Researcher: The target is a cadherin domain of human Cadherin-23: HFFDTYLLISEDTPVGSSVTQLLAQDMDNDPLVFGVSGEEASRFFAVEPDTGVVWLRQPLDRETKSEFTVEFSVSDHQGVITRKVNIQVGDVNDNAPTF

The starting antibody Fv, numbered sequentially along each chain, is: VH: EVQLVESGGGLVQPGGSLRLSCAASGFTFSLFYMNWVRQAPGKGLEWVGEIESKPFKGTTHYAESVKGRFTISRDDSKNSLYLQMNSLKTEDTAVYYCARFLRPNDIVIGMGGSEDPWGQGTTVTVSS VL: DIVMTQTPLSLSVTPGQPASISCKSSQSLDEYNGRQGLNWVLQKPGQSPQRLIYELSKRDSGVPDRFSGSGSGTDFTLKISRVEAEDVGVYYCMQDISGVTFGQGTKLEIK

Predicted structure:
Amino acid sequence: HFFDTYLLISEDTPVGSSVTQLLAQDMDNDPLVFGVSGEEASRFFAVEPDTGVVWLRQPLDRETKSEFTVEFSVSDHQGVITRKVNIQVGDVNDNAPTF
Amino acid sequence: EVQLVESGGGLVQPGGSLRLSCAASGFTFSLFYMNWVRQAPGKGLEWVGEIESKPFKGTTHYAESVKGRFTISRDDSKNSLYLQMNSLKTEDTAVYYCARFLRPNDIVIGMGGSEDPWGQGTTVTVSS
Amino acid sequence: DIVMTQTPLSLSVTPGQPASISCKSSQSLDEYNGRQGLNWVLQKPGQSPQRLIYELSKRDSGVPDRFSGSGSGTDFTLKISRVEAEDVGVYYCMQDISGVTFGQGTKLEIK
């Protein structure tokens, strides 16, 4: 059990589409900064630092790469919390996922 | 502490209008979808609608029973959610709750409370 | 709209005994993402609703482990392994993958 969270994204997802939003609440009143780490993850996914919106930067191709392990983060003035997420690339017509 | 407090309920005649408010505190309001849910006397819960967060342009969605009559809005500078109710009918009589629901595909990082908070409710009575 | 149907609508349980509530959706809730959109909400007498279970089987903060959620597709179950007096109230299943809809509620009472 390496991941608490899985996200399924269609391979037809247009570049520039939002695919998820990172959320945090119990950081105090200080501004939150969201991010993503890793060279490959950063090539495919971008995180808007003020809002946590994650959007796709490059086209997905299930035959080339069918899943990503992505480390997202949130920080305030006091600390950083990270979460690893498994992002799976699904077929365009597949409503029966194969985890 | 996360709090949601509704206000603005009251007695109104059929065909009338009423505006409800929900004051939020304890979280970064602008980042979260917000919802209205109602409960008619002695009945179950019924979703009224939602408004998306600032990054998603505040887009609204409504239950079919209220579409065209109710308008949800928000003011992120005041941490406030609103429900404008027009053309009210007796079947709109209910306790109205504001609630924060996470979307199914949101990823939670660093939330100390993972609950979906609800307010205490405000009562709307539509009667002749 | 996705219709959520609960059974039973009323349940009377001796303290310490198990309870089970069924919820069926009119459409499959198997739209997979990192989170499943089936939730359970409790409204205790005289109180606002509160979430018990989210993402099918995850307990909210402070919810005792005697509560468990399970299911797939169109069939879902909330189980209470040992009912206590504080568990009285109305239980609703709730889907949030296509708008939000609630089941009719199941009133749990102690006999």
């Amino acid at each position: 059990h390496f991941f608490d969270t899985y996200l399924l994204i269609s391979e037809d997802t247009p570049v520039g589409s939002s695919v998820t939003q990172l959320l945090a609440q119990d950081m105090d009143n200080d501004p939150l900064v969201f991010g993503v780490s890793g060279e490959e993850a950063s090539r495919f996914f971008a995180v808007e630092p003020d809002t946590g919106v994650v959007w796709l930067r490059q086209p997905l191709d299930r035959e080339t790469k069918s899943e990503f392990t992505v480390e997202f983060s949130v920080s305030d003035h006091q600390g950083v919390i990270t979460r690893k997420v498994n992002i799976q690339v699904g077929d365009v017509n597949d409503n029966a996922p194969t985890f | 502490e996360v709090q949601l407090v509704e206000s603005g309920g009251g007695l109104v005649q059929p065909g009338g209008s009423l505006r409800l408010s929900c004051a939020a505190s304890g979280f970064t309001f602008s980042l979260f979808y917000m919802n209205w849910v109602r409960q008619a006397p002695g009945k179950g819960l019924e979703w009224v609608g939602e408004i998306e967060s600032k990054p998603f342009k505040g887009t609204t969605h409504y239950a079919e029973s209220v579409k065209g009559r109710f308008t949800i809005s928000r003011d992120d500078s005041k941490n406030s959610l609103y429900l404008q109710m027009n053309s009210l009918k007796t079947e709109d009589t209910a306790v109205y709750y504001c609630a924060r629901f996470l979307r199914p595909n949101d990823i939670v990082i660093g939330m100390g409370g993972s609950e979906d908070p609800w307010g205490q409710g405000t009562t709307v009575t539509v009667s002749s | 709209d996705i219709v959520m149907t609960q059974t039973p609508l009323s349940l009377s349980v001796t303290p310490g005994q198990p309870a089970s509530i069924s919820c069926k959706s009119s459409q499959s809730l198997d739209e997979y993402n990192g989170r499943q959109g089936l939730n359970w909400v409790l409204q205790k007498p005289g109180q606002s609703p509160q979430r018990l279970i989210y993402e099918l089987s995850k307990r909210d903060s402070g919810v005792p482990d005697r509560f468990s959620g399970s299911g797939s597709g169109t069939d879902f179950t909330l189980k209470i392994s040992r009912v206590e007096a504080e568990d009285v109230g109305v239980y609703y299943c709730m889907q949030d993958i296509s708008g939000v809809t609630f089941g009719q509620g199941t009133k749990l009472e102690i006999k």

Modeller: All structures and binding effects here are a model's presumably reasonable guesses, not measurements.

Researcher: True or false: the VH L31I+L102I variant and the starting design bind about equally?

Modeller: False; the variant is predicted to bind better and becomes the incumbent. In CDR-H1, I31 keeps leucine's backbone hydrogen bond to target Q21 and its packing against T51, and adds target L23 and F34. In CDR-H3, position 102 goes from grazing target L23 to resting against it. Isoleucine's branching may fit this hydrophobic patch better, though neither mutation can take sole credit.

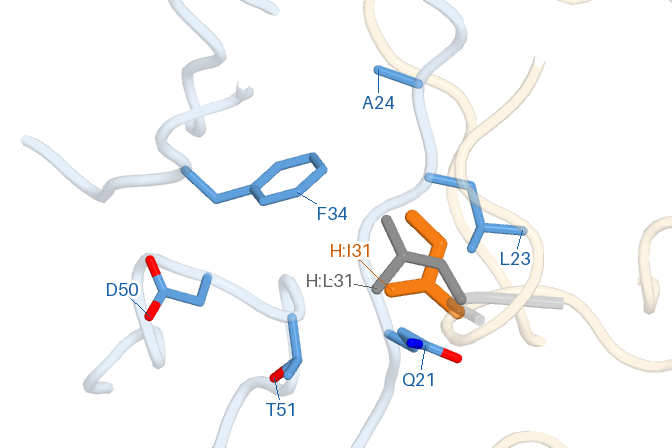
VH L31I near target Q21, L23, F34 and T51, with the old side chain gray, the new one orange and target residues blue. Here and below, any dashes link polar atoms that lie close in one sampled model; the text counts only contacts that most of the models share.

Researcher: Is VH S30R tolerated without loss of affinity?

Modeller: Yes, predicted affinity is about unchanged, so the incumbent stays. S30 in CDR-H1 has no lasting contact, whereas arginine forms a hydrogen bond to the backbone of target D50. That bond may only repay the cost of ordering a long, well-solvated side chain.

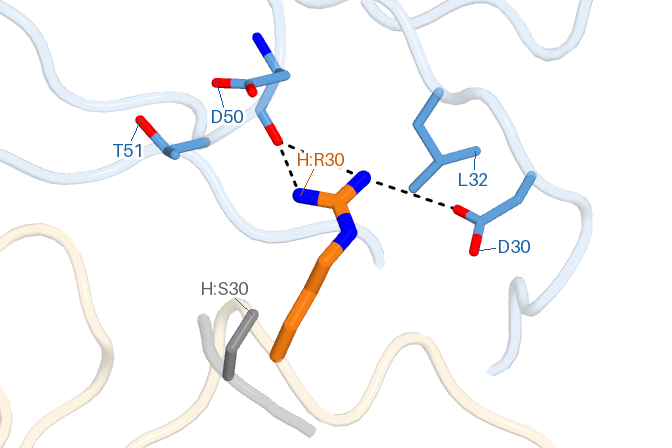
VH S30R beside target L32, D50 and T51.

Researcher: Does the VH D106M + VL N33M variant hold on more tightly?

Modeller: Seemingly yes; its modelled grip tightens, and both mutations carry forward. In CDR-H3, M106 retains aspartate's contact with target L23 and also reaches F99. In CDR-L1, residue 33 lies against target L7 before and after. Methionine plausibly suits these nonpolar neighbours better than a charged or polar group does, but the gain belongs to the pair.

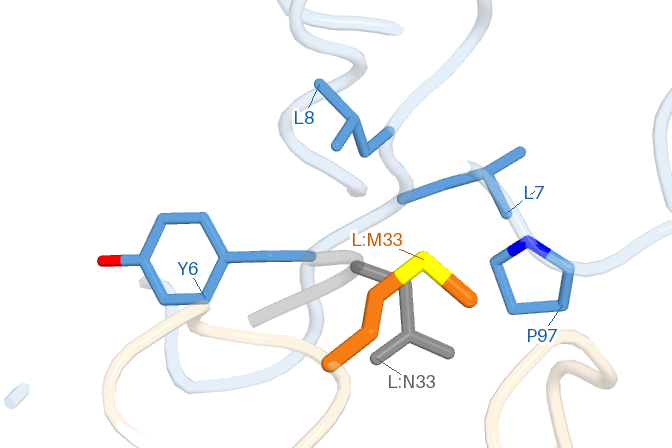
VL N33M beside target Y6, L7 and L8.

Researcher: Predict the consequence of VH I109T for target engagement.

Modeller: Much weaker engagement is expected, so I109 stays. This CDR-H3 isoleucine nestles among target L22, F34, F72, S73, V74 and R83, while its backbone pairs with that of target L23. With threonine, the antibody cannot be placed reliably. A smaller side chain bearing a hydroxyl probably suits this largely hydrophobic pocket poorly.

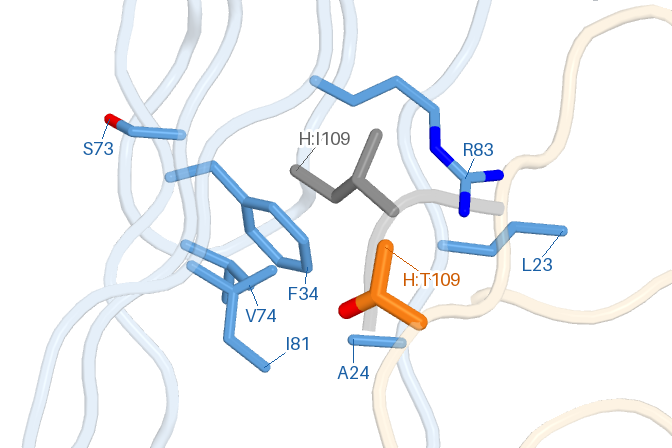
VH I109T laid onto the earlier design's pose, among target L23, F34, V74 and R83.

Researcher: Is VH R100Q+M106L neutral as far as binding goes?

Modeller: No, it is predicted to be detrimental and is dropped. Within CDR-H3, the shorter Q100 loses arginine's hydrogen bond to target Q25, while L106 keeps target L23 but trades F99 for Q21. Elsewhere some packing is gained and some lost, and VH I31 gives up its backbone bond to target Q21. The missing hydrogen bonds could explain the decline, although the two mutations are not separated.

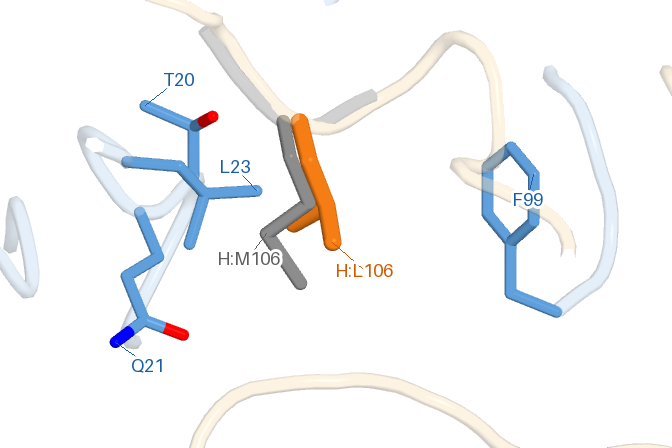
VH M106L near target Q21, L23 and F99.

Researcher: Should I prioritize VH S53K + VL Q36N when choosing binders to make?

Modeller: No, keep the incumbent; computed binding falls sharply. S53 in CDR-H2 only brushes target Q21, and Q36 in CDR-L1 skims target D4, T5 and Y6. The variant has no trustworthy bound arrangement. Lysine may be hard to accommodate in serine's place, but such faint contacts do not explain so large a loss.

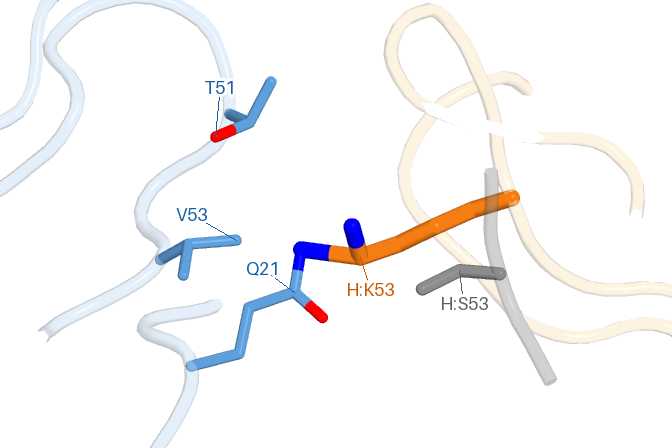
VH S53K near target Q21, T51 and V53.

Researcher: True or false: VH G110L + VL M33G binds about as well as the incumbent?

Modeller: False; predicted binding is far worse, and neither mutation is kept. VH G110 has only glancing contacts, whereas leucine gains a backbone bond with target Q25 and packs against I81. However, VL G33 loses methionine's hold on target L7, VH V108 loses its backbone bond to target R83, and VH I109 leaves target F34. Replacing the CDR-H3 glycine may distort that loop, and the new glycine may loosen CDR-L1.

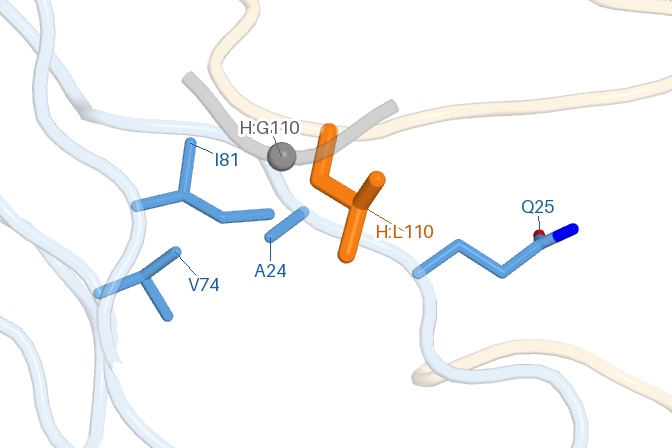
VH G110L beside target A24, Q25, V74 and I81.

Researcher: Is VL Y32E tolerated without loss of affinity?

Modeller: Yes, computed affinity is about the same, and the incumbent stands. Glutamate lies against target L8 as tyrosine does, while its CDR-L1 neighbour M33 moves from target L7 to Y6 and Q88. The aromatic ring appears dispensable here.

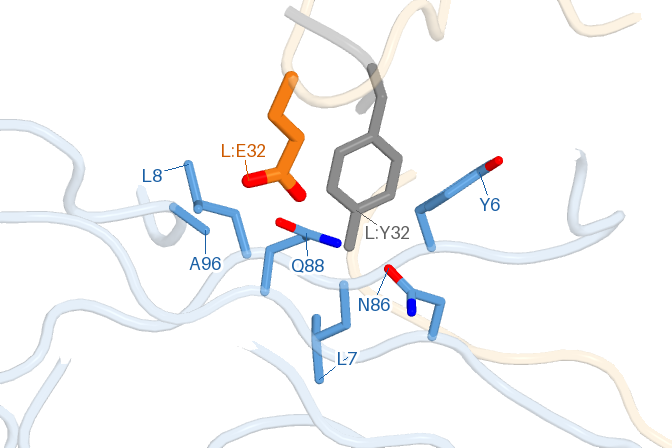
VL Y32E near target Y6, L7, L8 and Q88.

Researcher: Does the VH S53P+I109V variant grip the target more tightly?

Modeller: Seemingly not; its predicted grip loosens, so it is set aside. VH P53 grazes target Q21 just as serine does. VH V109 preserves the backbone bond with target L23 but no longer reaches F34 or R83. Being a carbon smaller, valine may underfill the pocket, though proline's constraint on CDR-H2 could also contribute.

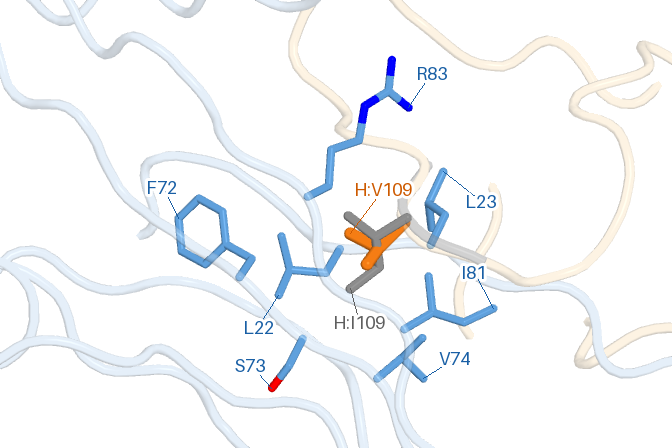
VH I109V among target L22, F72, V74 and R83.

Researcher: What should VL Y32S+M33N do to target engagement?

Modeller: Little change is predicted, and the incumbent remains. In CDR-L1, serine reduces tyrosine's packing against target L8 to a light touch, and asparagine meets target Y6 instead of L7. Restoring VL N33 without evident cost hints that VH D106M matters more in the earlier pair, although the accompanying Y32S leaves that uncertain.

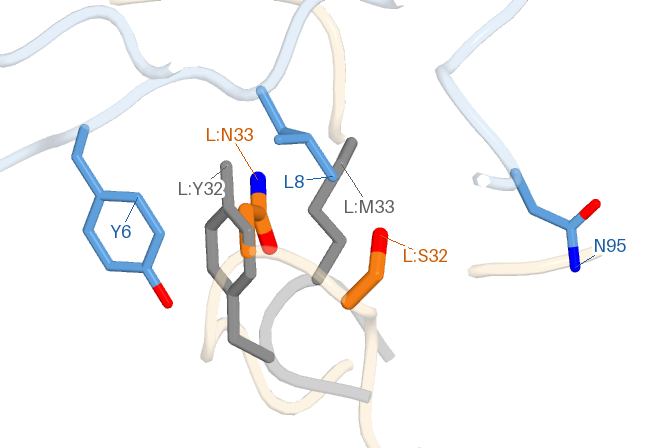
VL Y32S+M33N near target Y6, L8 and N95, with the old binder laid onto the new pose.

Researcher: Is VH G26D+E52D a neutral change?

Modeller: No, it lowers modelled binding and is not adopted. Position 26 in CDR-H1 just skirts target N29, and position 52 in CDR-H2 just skirts target F99, both before and after. The contacts therefore offer no explanation. Losing glycine's flexibility or shortening the acidic side chain might affect loop shape.

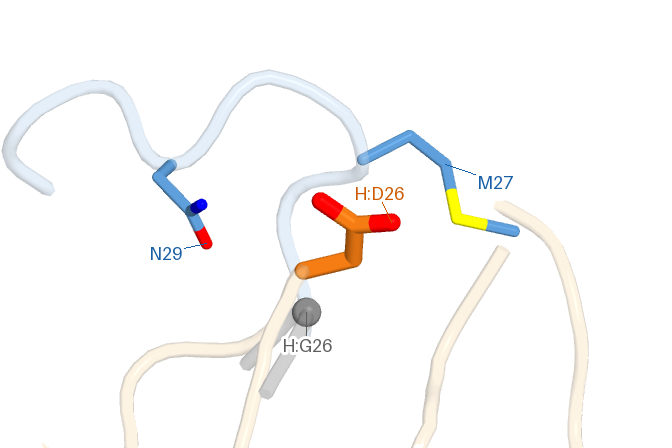
VH G26D near target M27 and N29.

Researcher: Does VH P55A+M111D deserve priority?

Modeller: Not particularly; expected binding is similar, so the incumbent stays. In CDR-H2, alanine keeps proline's contact with target T51 but loses V53. In CDR-H3, aspartate gives up methionine's faint touch on target Q25, while I109 exchanges target F34 for I81. Neither replaced side chain seems essential.

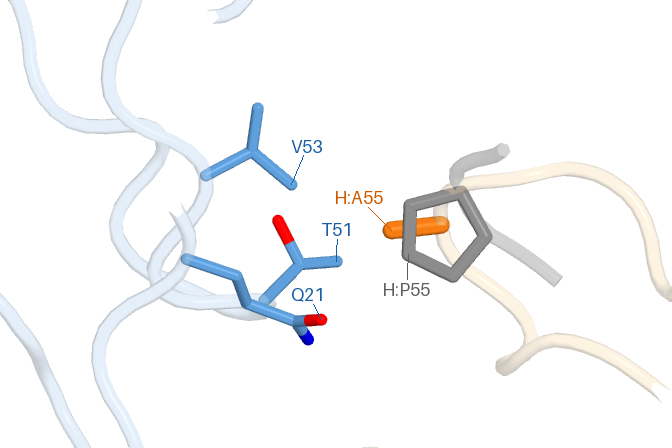
VH P55A beside target Q21, T51 and V53.

Researcher: True or false: the VH M106Y variant and the incumbent bind about equally?

Modeller: False; the variant is predicted to bind far worse, and M106 is retained. Methionine sits against target L23 and F99, whereas tyrosine yields no dependable model of the complex. The site may accept a flexible chain yet lack room for a rigid ring with a polar tip.

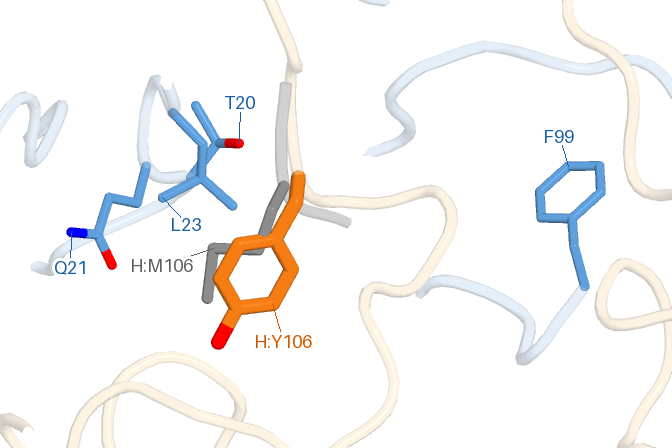
VH M106Y near target T20, Q21, L23 and F99.

Researcher: Can the antibody take VH I109L without losing affinity?

Modeller: Yes, and predicted affinity even improves, making this the incumbent. Leucine keeps isoleucine's partners, target L22, F34, F72, S73, V74 and R83, along with the backbone bond to L23. Nearby, VH M111 gains packing against target A24. Since the two isomers are equal in size, the benefit probably comes from shape: branching farther from the backbone may let the loop settle more comfortably.

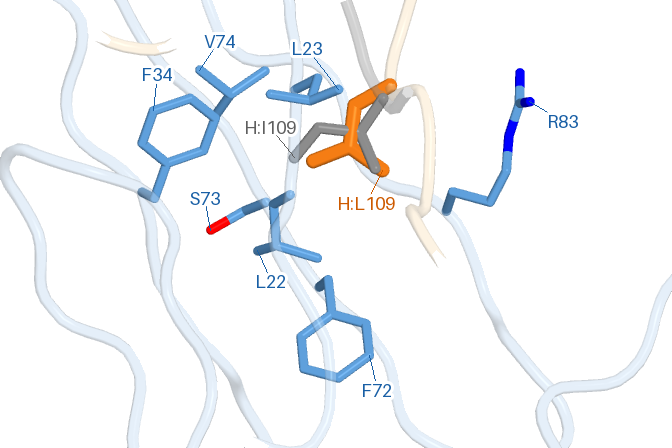
VH I109L among target L22, F34, F72, V74 and R83.

Researcher: Does the VH S114L + VL D30L variant hold the target more firmly?

Modeller: Seemingly not; its computed hold weakens, and both mutations are left behind. In CDR-H3, L114 reaches target L23 and Q25, where serine has no stable contact. VL position 30 has no lasting partner either way. The antibody shifts, gaining some packing but losing the VH R100 bond to target Q25, the VH I31 contact with target F34 and the VH M111 contact with target A24. The added CDR-H3 bulk may displace more useful interactions, though the VL mutation could matter too.

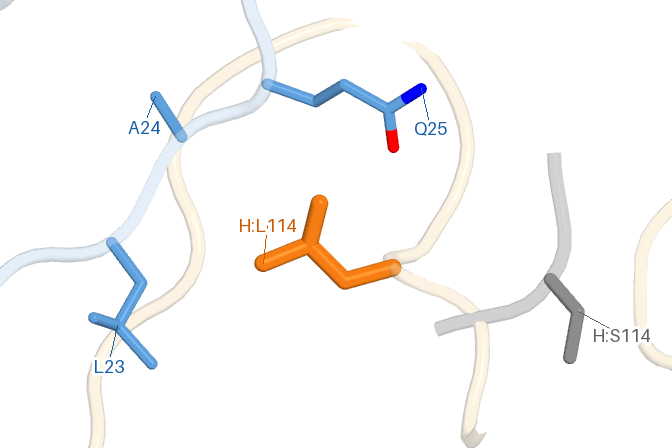
VH S114L near target L23, A24 and Q25, with the old binder laid onto the new pose.

Researcher: Predict the effect of VL I97L on engagement.

Modeller: Essentially no change is expected, so I97 stays. Neither side chain makes a persistent target contact from this CDR-L3 position, which probably leaves a change in branching little to act on.

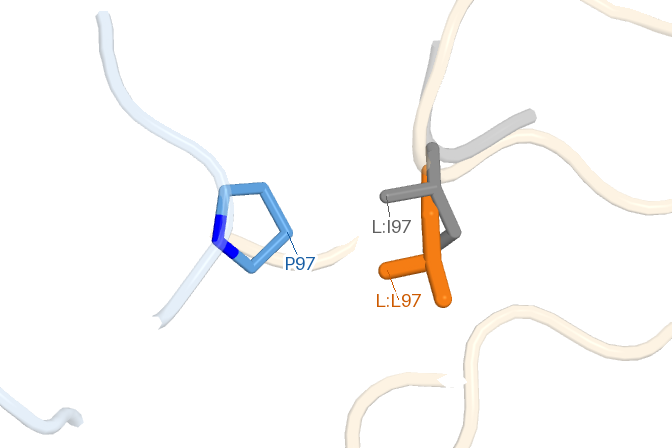
VL I97L with target P97.

Researcher: Which design is best overall?

Modeller: The one carrying VH L31I+L102I+D106M+I109L and VL N33M. It is predicted to bind far better than the start, with a confidently modelled interface.

Its sequence is: VH: EVQLVESGGGLVQPGGSLRLSCAASGFTFSIFYMNWVRQAPGKGLEWVGEIESKPFKGTTHYAESVKGRFTISRDDSKNSLYLQMNSLKTEDTAVYYCARFIRPNMIVLGMGGSEDPWGQGTTVTVSS VL: DIVMTQTPLSLSVTPGQPASISCKSSQSLDEYMGRQGLNWVLQKPGQSPQRLIYELSKRDSGVPDRFSGSGSGTDFTLKISRVEAEDVGVYYCMQDISGVTFGQGTKLEIK

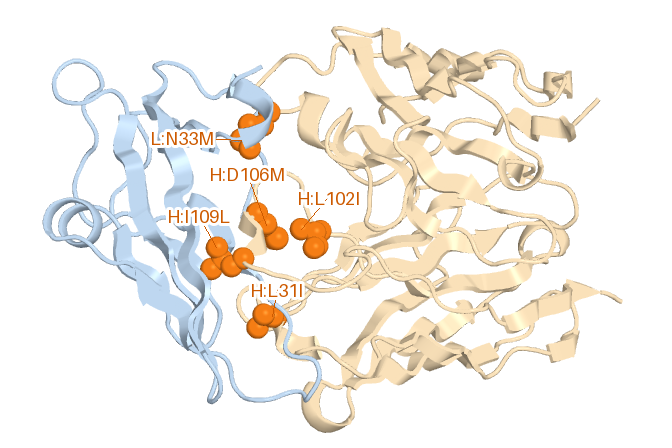
The whole final complex, with the target pale blue, the binder pale orange and side chains that differ from the start as orange spheres.

Researcher: What does this target want from a binder?

Modeller: The predictions favor a CDR-H3 that pairs with the target's strand, with VH I107 and L109 bonding backbone to backbone across target Q21 to L23. VH 109 wants a hydrophobic side chain that fills the pocket by target L22, F34, F72 and V74, with leucine ahead of isoleucine. Around target L23, the favored set is nonpolar: VH I31, F32, I102 and a flexible M106. The VH R100 hydrogen bond to target Q25 looks worth preserving, while VL 32 and 33 accept polar replacements.

They argue against threonine at VH 109 and tyrosine at VH 106. Paired mutations also suggest, less certainly, avoiding valine at VH 109, bulk at VH 110 or 114, and lysine or proline at VH 53. New contacts seem a poor trade when they cost the hydrogen bonds already holding CDR-H3 in place.